Side-chain swaps in an antibody against an MmcQ/YjbR family protein

Our target is an MmcQ/YjbR family DNA-binding protein from Rhodanobacteraceae. The site is largely helical, with hydrophobic side chains among acidic ones and a short loop alongside.

Here is the target: MVTLDRFRELAMQLPQAEEVDHFGTPSFRVRGKIFAQFSRRDDRAIFKFSLDELDVLRMSADDLFEPDPSWGKHGWTHVRIAAMEEVWVNQLLRDAWRRVTPKKLHLELESGT

Our starting binder is an antibody Fv: VH: QVQLVQSGAEVKKPGASVKVSCKASGYLFLARKIHWVRQAPGQGLEWVGWIMPLFDITFYAQKFRGRVTMTRDTSISTAYMELSRLRSDDTAVYYCARGNRRRGQISEWFDPWGRGTLVTVSS VL: QAVLTQPPSVSGAPGQRVTISCTGSSSNIGAGNNVHWYQQLPGTAPKLLIYENNKRPSGVPDRFSGSKSGTSASLAITGLQAEDEADYYCQSYDSSTSSEVFGGGTQLTVL

This is the structural model for those sequences.
Amino acid sequence: MVTLDRFRELAMQLPQAEEVDHFGTPSFRVRGKIFAQFSRRDDRAIFKFSLDELDVLRMSADDLFEPDPSWGKHGWTHVRIAAMEEVWVNQLLRDAWRRVTPKKLHLELESGT
Amino acid sequence: QVQLVQSGAEVKKPGASVKVSCKASGYLFLARKIHWVRQAPGQGLEWVGWIMPLFDITFYAQKFRGRVTMTRDTSISTAYMELSRLRSDDTAVYYCARGNRRRGQISEWFDPWGRGTLVTVSS
Amino acid sequence: QAVLTQPPSVSGAPGQRVTISCTGSSSNIGAGNNVHWYQQLPGTAPKLLIYENNKRPSGVPDRFSGSKSGTSASLAITGLQAEDEADYYCQSYDSSTSSEVFGGGTQLTVL
């Protein structure tokens, strides 16, 4: 089970991660690109997935993944982190960070955390 | 209907490895965890770990870390559990089971279960 | 030993009521984590009996019921029948180990 405070800690462990306000909620960015953010609902956070990944995740019967009403068509998805294991949430954060970073930077992630 | 079909019984010597398969059908294999649970003869159920097939994420019970590896082949909807450096006390029936959960709860229930794979480790 | 504690055996006569306890701790049942129950007939795989503390899957008779309170859970079987003779396991999640955990199992004998 992952709280928003723990989520922040995990996000900020990623190379070059910065916390920046996004219209009143914390967002997590690398080189200006958002890879995750808090949801207005305090039991979940927002990640970007590929559309193929989102199609699979939406077929989950456990309702952990909810596409954003406005930005879901671009892969932005509310994830119920409060109901998930930390190892899963951490991997989702690492994957989201990889999607917005150049491949050269990915080596820093593989050797570290 | 949802089914998990496991590979057949195995007999191994101490120090060897075993790899058990679990083929899923009747649901979207990628979307749910596969859990592995074992039961030694006359003993209770013991949770081994899980794999989340979409992301190839695994988590193992502390007792098995360093000896167990869970993998999957998404093209054939099949999960695998490999246990290495086998000992006689690894003799058990090994079950796979589909994990299920609801919003707000991390505790998963297991339904369905495979029929089990007997692994016998003897010298 | 098992993280969740169950009595090793219980018995009852046909038509009677039996209960099977499942005692956990503050890191599992006491953390608010759901409890699930399985029936294992001799020589078979476990079968889901109760999920989310008190819910029955389709095909499970209503004489099986579950409850949870504090750090413990209970399975009740009323109108006991010969085919209820089996092993019963509780299961939950332990937050301290991030692991699914089982009870030690309870052998039910129908007299």

Binder residues are labelled heavy or light, and numbering runs sequentially along each chain. Each trial is compared with the reference, the best design so far. All structures here are predicted, and the binding outcomes are computed from them, not measured.

Trial 1. We begin with heavy I57K, and predicted affinity falls. The isoleucine rests against target W88 and Q91, whereas the lysine finds no lasting partner and the antibody adopts a different pose. A charged tip probably suits this patch less well than a branched hydrocarbon.

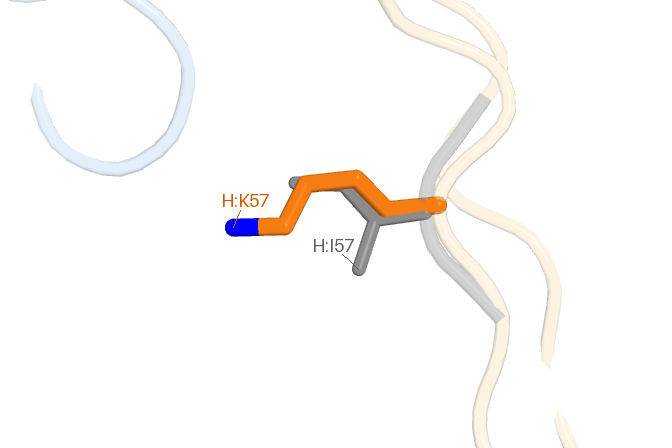
Heavy I57K, with the old binder overlaid on the new pose: old side chains are gray, new ones orange and target residues blue, though none is near enough to appear here. Here and below, any dashes link polar atoms that lie close in one sampled model; some don't hold up in repeat predictions, and the text doesn't count them.

Trial 2. Heavy L54K and R101G come together, and the variant is expected to be a much weaker binder. The leucine had covered target V56 and L57. The arginine had touched target D62 and L64, hydrogen-bonded to the A83 backbone and formed a salt bridge with E85. The variant cannot be placed reliably on the target, and we cannot divide the blame between the swaps.

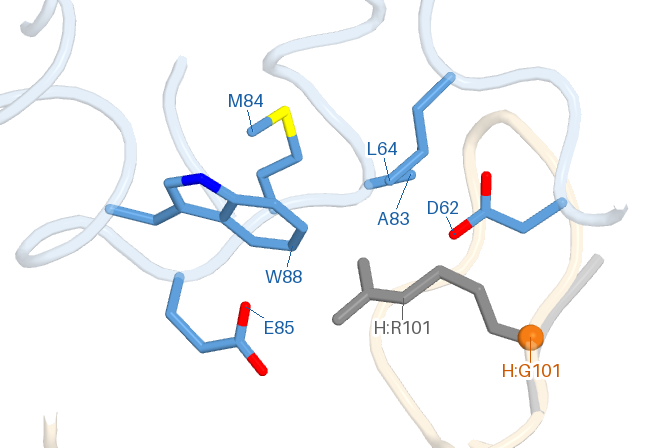
Heavy R101G, overlaid on the earlier pose, with target D62, L64, A83 and E85.

Trial 3. With heavy R102Q and G104P, predicted affinity drops. The glutamine loses a faint contact with target D62, and the proline grazes only target A83, where glycine also brushed R80. Heavy R103 even gains a salt bridge to target D63, so the contacts explain little. Proline may constrain the loop, but its effect is not isolated.

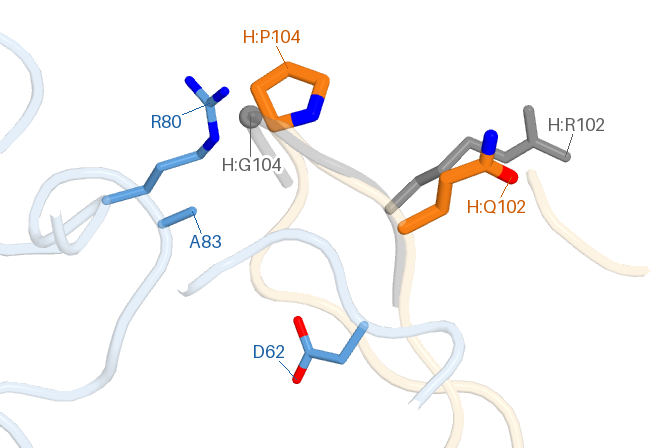
Heavy R102Q and G104P beside target D62, R80 and A83.

Trial 4. Heavy L30S leaves predicted affinity about where it was. Leucine lies against target V56, and serine only skims it, which suggests that this contact contributes little. We keep the leucine.

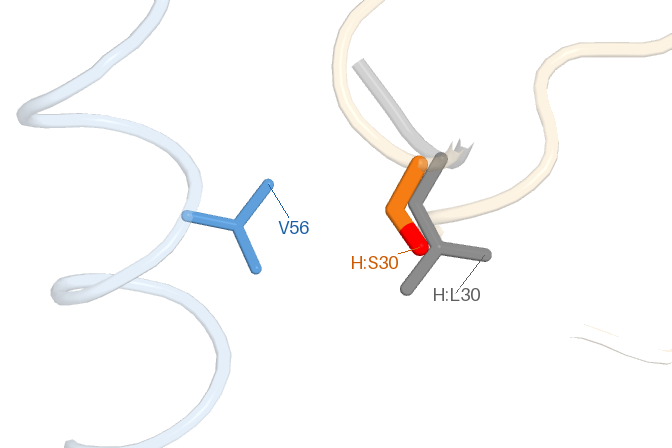
Heavy L30S next to target V56.

Trial 5. Now take heavy R101F: predicted affinity falls sharply. Phenylalanine can supply neither the salt bridge to target E85 nor the side-chain hydrogen bond to the A83 backbone, and no dependable pose emerges. This position seems to need arginine's polar chemistry, which bulk alone cannot replace.

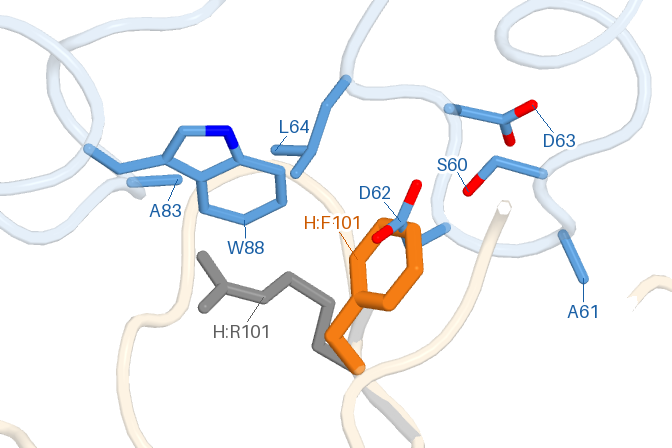
Heavy R101F, overlaid on the earlier pose, among target D62, L64, A83 and W88.

Trial 6. Heavy R32Y is expected to make a stronger binder. Arginine hardly reached target A61, while tyrosine settles against S60. Nearby, heavy A31 picks up target M59, and heavy L30 lets go of target V56. The ring may seat CDR-H1 better against the helix. This design becomes the reference.

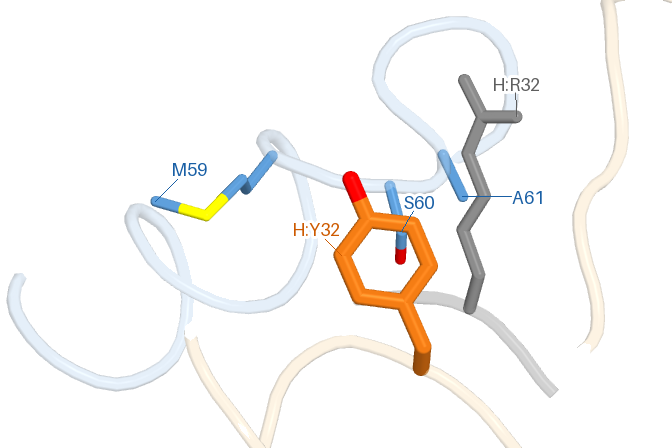
Heavy R32Y with target M59, S60 and A61.

Trial 7. Swapping in heavy I106S brings a large fall in predicted affinity. Isoleucine sits against target M1, M84 and E85, and serine holds on to none of them. The pose shifts, and heavy R103 loses its backbone hydrogen bond to target D63. In this design, a small polar side chain apparently unsettles CDR-H3.

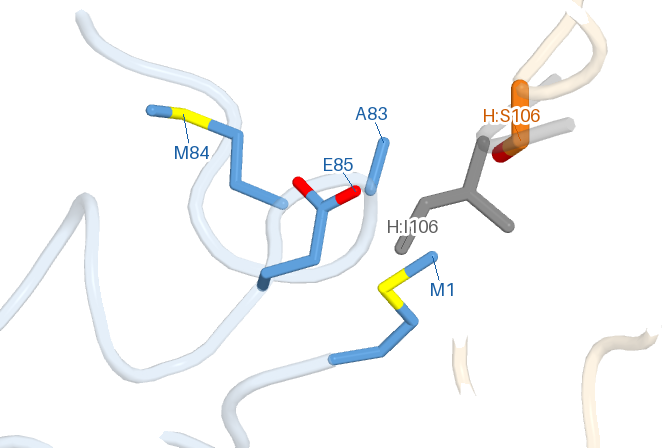
Heavy I106S with target M1, A83, M84 and E85.

Trial 8. For heavy K33R, predicted affinity holds steady. Arginine preserves the salt bridge to target E85 but gives up lysine's contact with W88. Meanwhile, heavy E108 no longer lies near the like charge of target E85. Loss and relief may cancel, and the reference is unchanged.

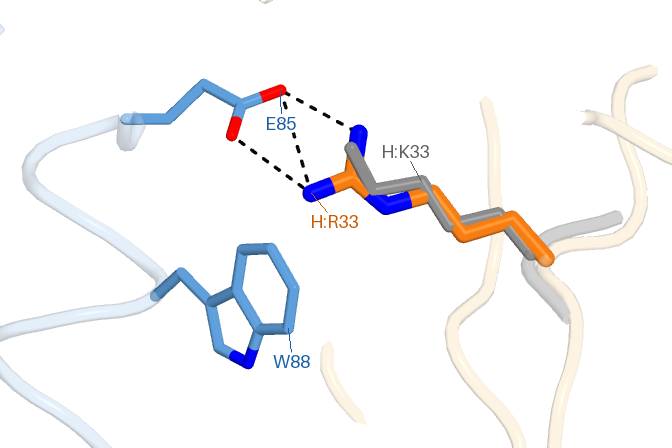
Heavy K33R beside target E85 and W88.

Trial 9. Turning to light S95A, we see essentially no change in predicted affinity. Serine only brushes target M1, and alanine has no persistent contact, so there was probably little to lose. The swap is not kept.

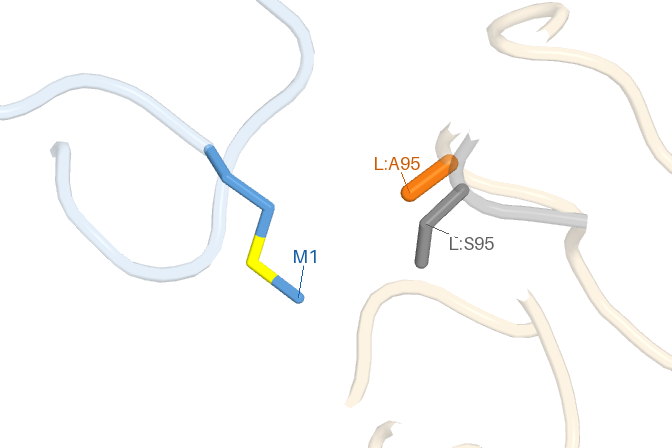
Light S95A near target M1.

Trial 10. Heavy I106K gives what is expected to be a far weaker binder. Isoleucine had touched target M1, M84 and E85. You might expect lysine to pair with that glutamate, but the complex has no trustworthy pose. Perhaps a charge is hard to accommodate beside the two methionines.

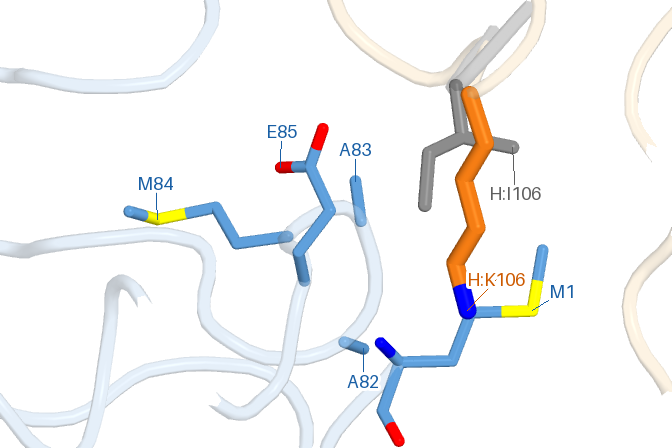
Heavy I106K, overlaid on the earlier pose, with target M1 and A82 through E85.

Trial 11. Combine heavy L28K with K33R, and predicted affinity rises. Heavy K28 keeps leucine's contact with target M59 but not V56, and heavy R33 maintains the salt bridge to target E85. Heavy F55 gains target W88 and Q91, heavy F59 leaves target V87, and heavy E108 is again clear of target E85. Since heavy K33R alone was neutral, L28K seems to matter, by itself or in partnership. Both swaps enter the reference.

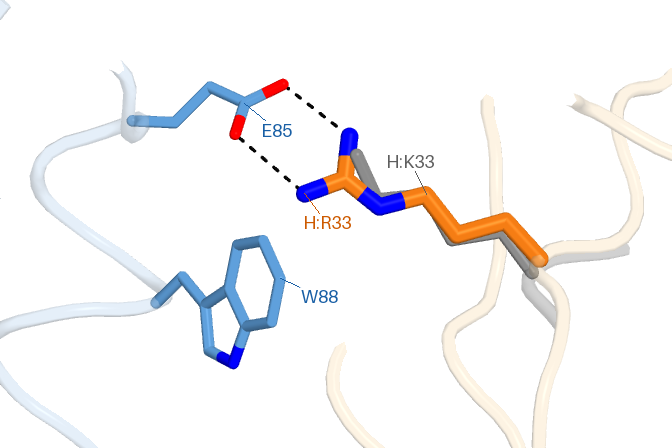
Heavy K33R, one of the paired swaps, with target E85 and W88.

Trial 12. Heavy Y32A and F55P together lower predicted affinity. Alanine loses target S60, and proline retains target W88 and Q91 but drops E53, L57 and L92. Heavy L54 also parts from target L57, and backbone hydrogen bonds to target S60 and D63 disappear. Removing either ring could be responsible.

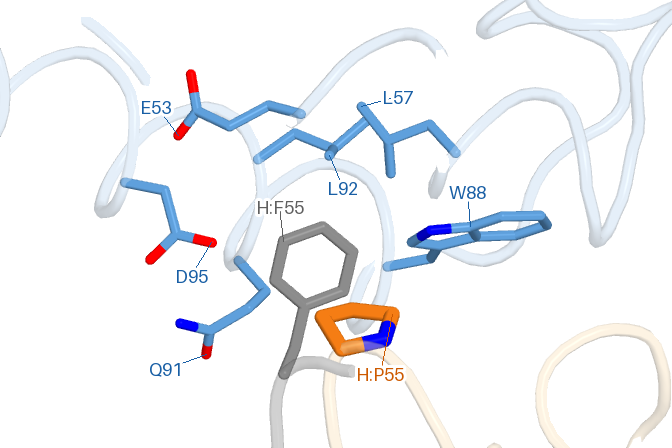
Heavy F55P among target E53, L57, W88, Q91 and L92.

Trial 13. With heavy M52G, we expect a weaker binder. Methionine leans on target W88, and glycine has no side chain to do so. Heavy R33 and P53 now touch that tryptophan, but heavy F55 loses target L57, W88 and Q91. The methionine plausibly both fills space and supports the neighbouring ring.

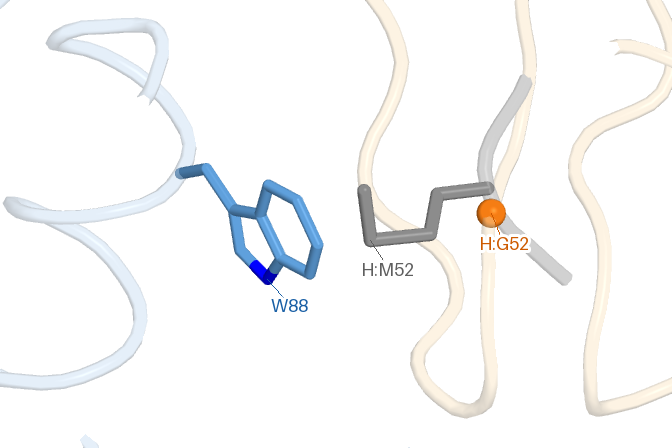
Heavy M52G beside target W88.

Trial 14. Next is heavy F55Y, and predicted affinity goes up. The ring keeps its contacts with target E53, L57, W88, Q91 and L92, and adds a hydrogen bond to E53. The likely benefit is a hydroxyl that reaches the acid without disturbing the hydrophobic packing. We carry this swap forward.

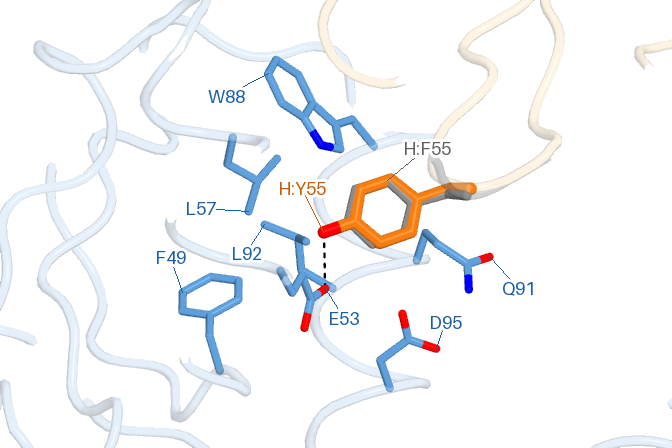
Heavy F55Y among target F49, E53, L57, W88, Q91 and L92.

Trial 15. After heavy A31S, predicted affinity falls. Serine preserves alanine's contact with target M59 and its backbone hydrogen bond to S60, and adds a hydrogen bond to the backbone of target V56. These contacts don't account for the result, although stripping water from a hydroxyl can cost more than a new bond repays.

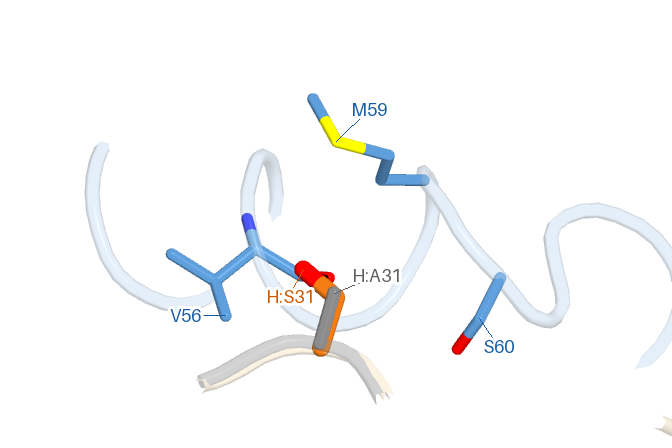
Heavy A31S with target V56, M59 and S60.

Trial 16. Heavy I106G makes little difference to predicted affinity. In this reference, isoleucine touches only target E85, and glycine just grazes M1 and A83. Heavy R101 gains target L64 and light Y93 gains target M1, perhaps in compensation. Lost bulk alone therefore seems a poor explanation for the serine and lysine results. Their polarity may matter, though they were tried in an earlier reference. The isoleucine stays.

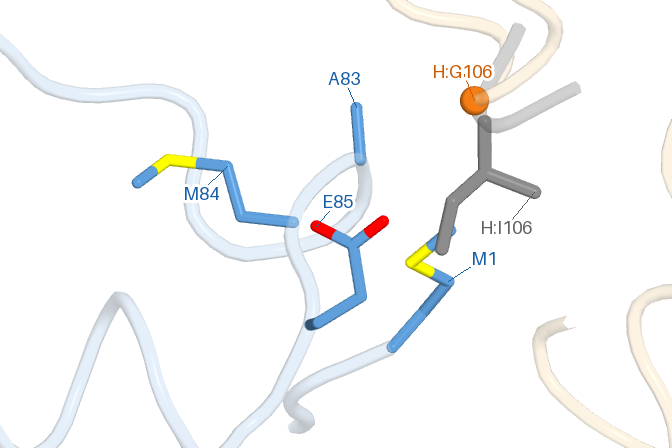
Heavy I106G with target M1, A83, M84 and E85.

The best design overall comes from trial 14 and carries heavy L28K, R32Y, K33R and F55Y. It is expected to be a much stronger binder than the start, and its interface is modelled with confidence.

Here is its sequence: VH: QVQLVQSGAEVKKPGASVKVSCKASGYKFLAYRIHWVRQAPGQGLEWVGWIMPLYDITFYAQKFRGRVTMTRDTSISTAYMELSRLRSDDTAVYYCARGNRRRGQISEWFDPWGRGTLVTVSS VL: QAVLTQPPSVSGAPGQRVTISCTGSSSNIGAGNNVHWYQQLPGTAPKLLIYENNKRPSGVPDRFSGSKSGTSASLAITGLQAEDEADYYCQSYDSSTSSEVFGGGTQLTVL

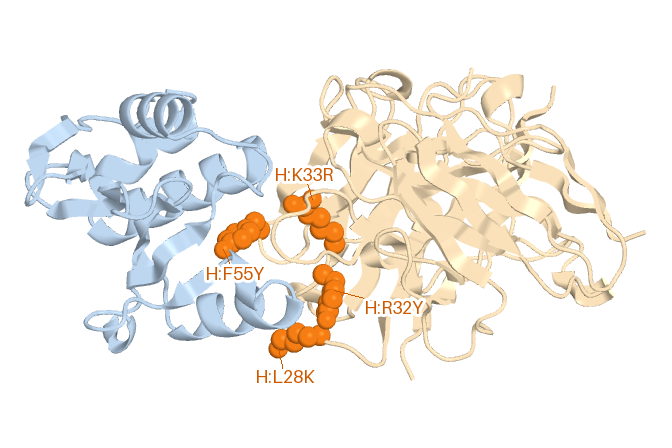
The whole final complex, with the target pale blue, the binder pale orange and the side chains that differ from the start as orange spheres.

So what does this target want? The predictions favor a hydrophobic CDR-H2, with heavy M52, L54 and I57 covering the surface around target V56, L57 and W88. At heavy 55 they prefer tyrosine, which packs there and also hydrogen-bonds to target E53. They favor positive charge facing target E85, from arginine at heavy 101 and lysine or arginine at heavy 33. Along target M59 and S60, they prefer heavy A31 and Y32, plus heavy K28 as tested alongside R33.

They argue against lysine at heavy 57, glycine at heavy 52, phenylalanine at heavy 101, serine at heavy 31, and serine or lysine at heavy 106, where glycine can be tolerated. Heavy 30 and light 95 appear forgiving, at least of the smaller side chains tried.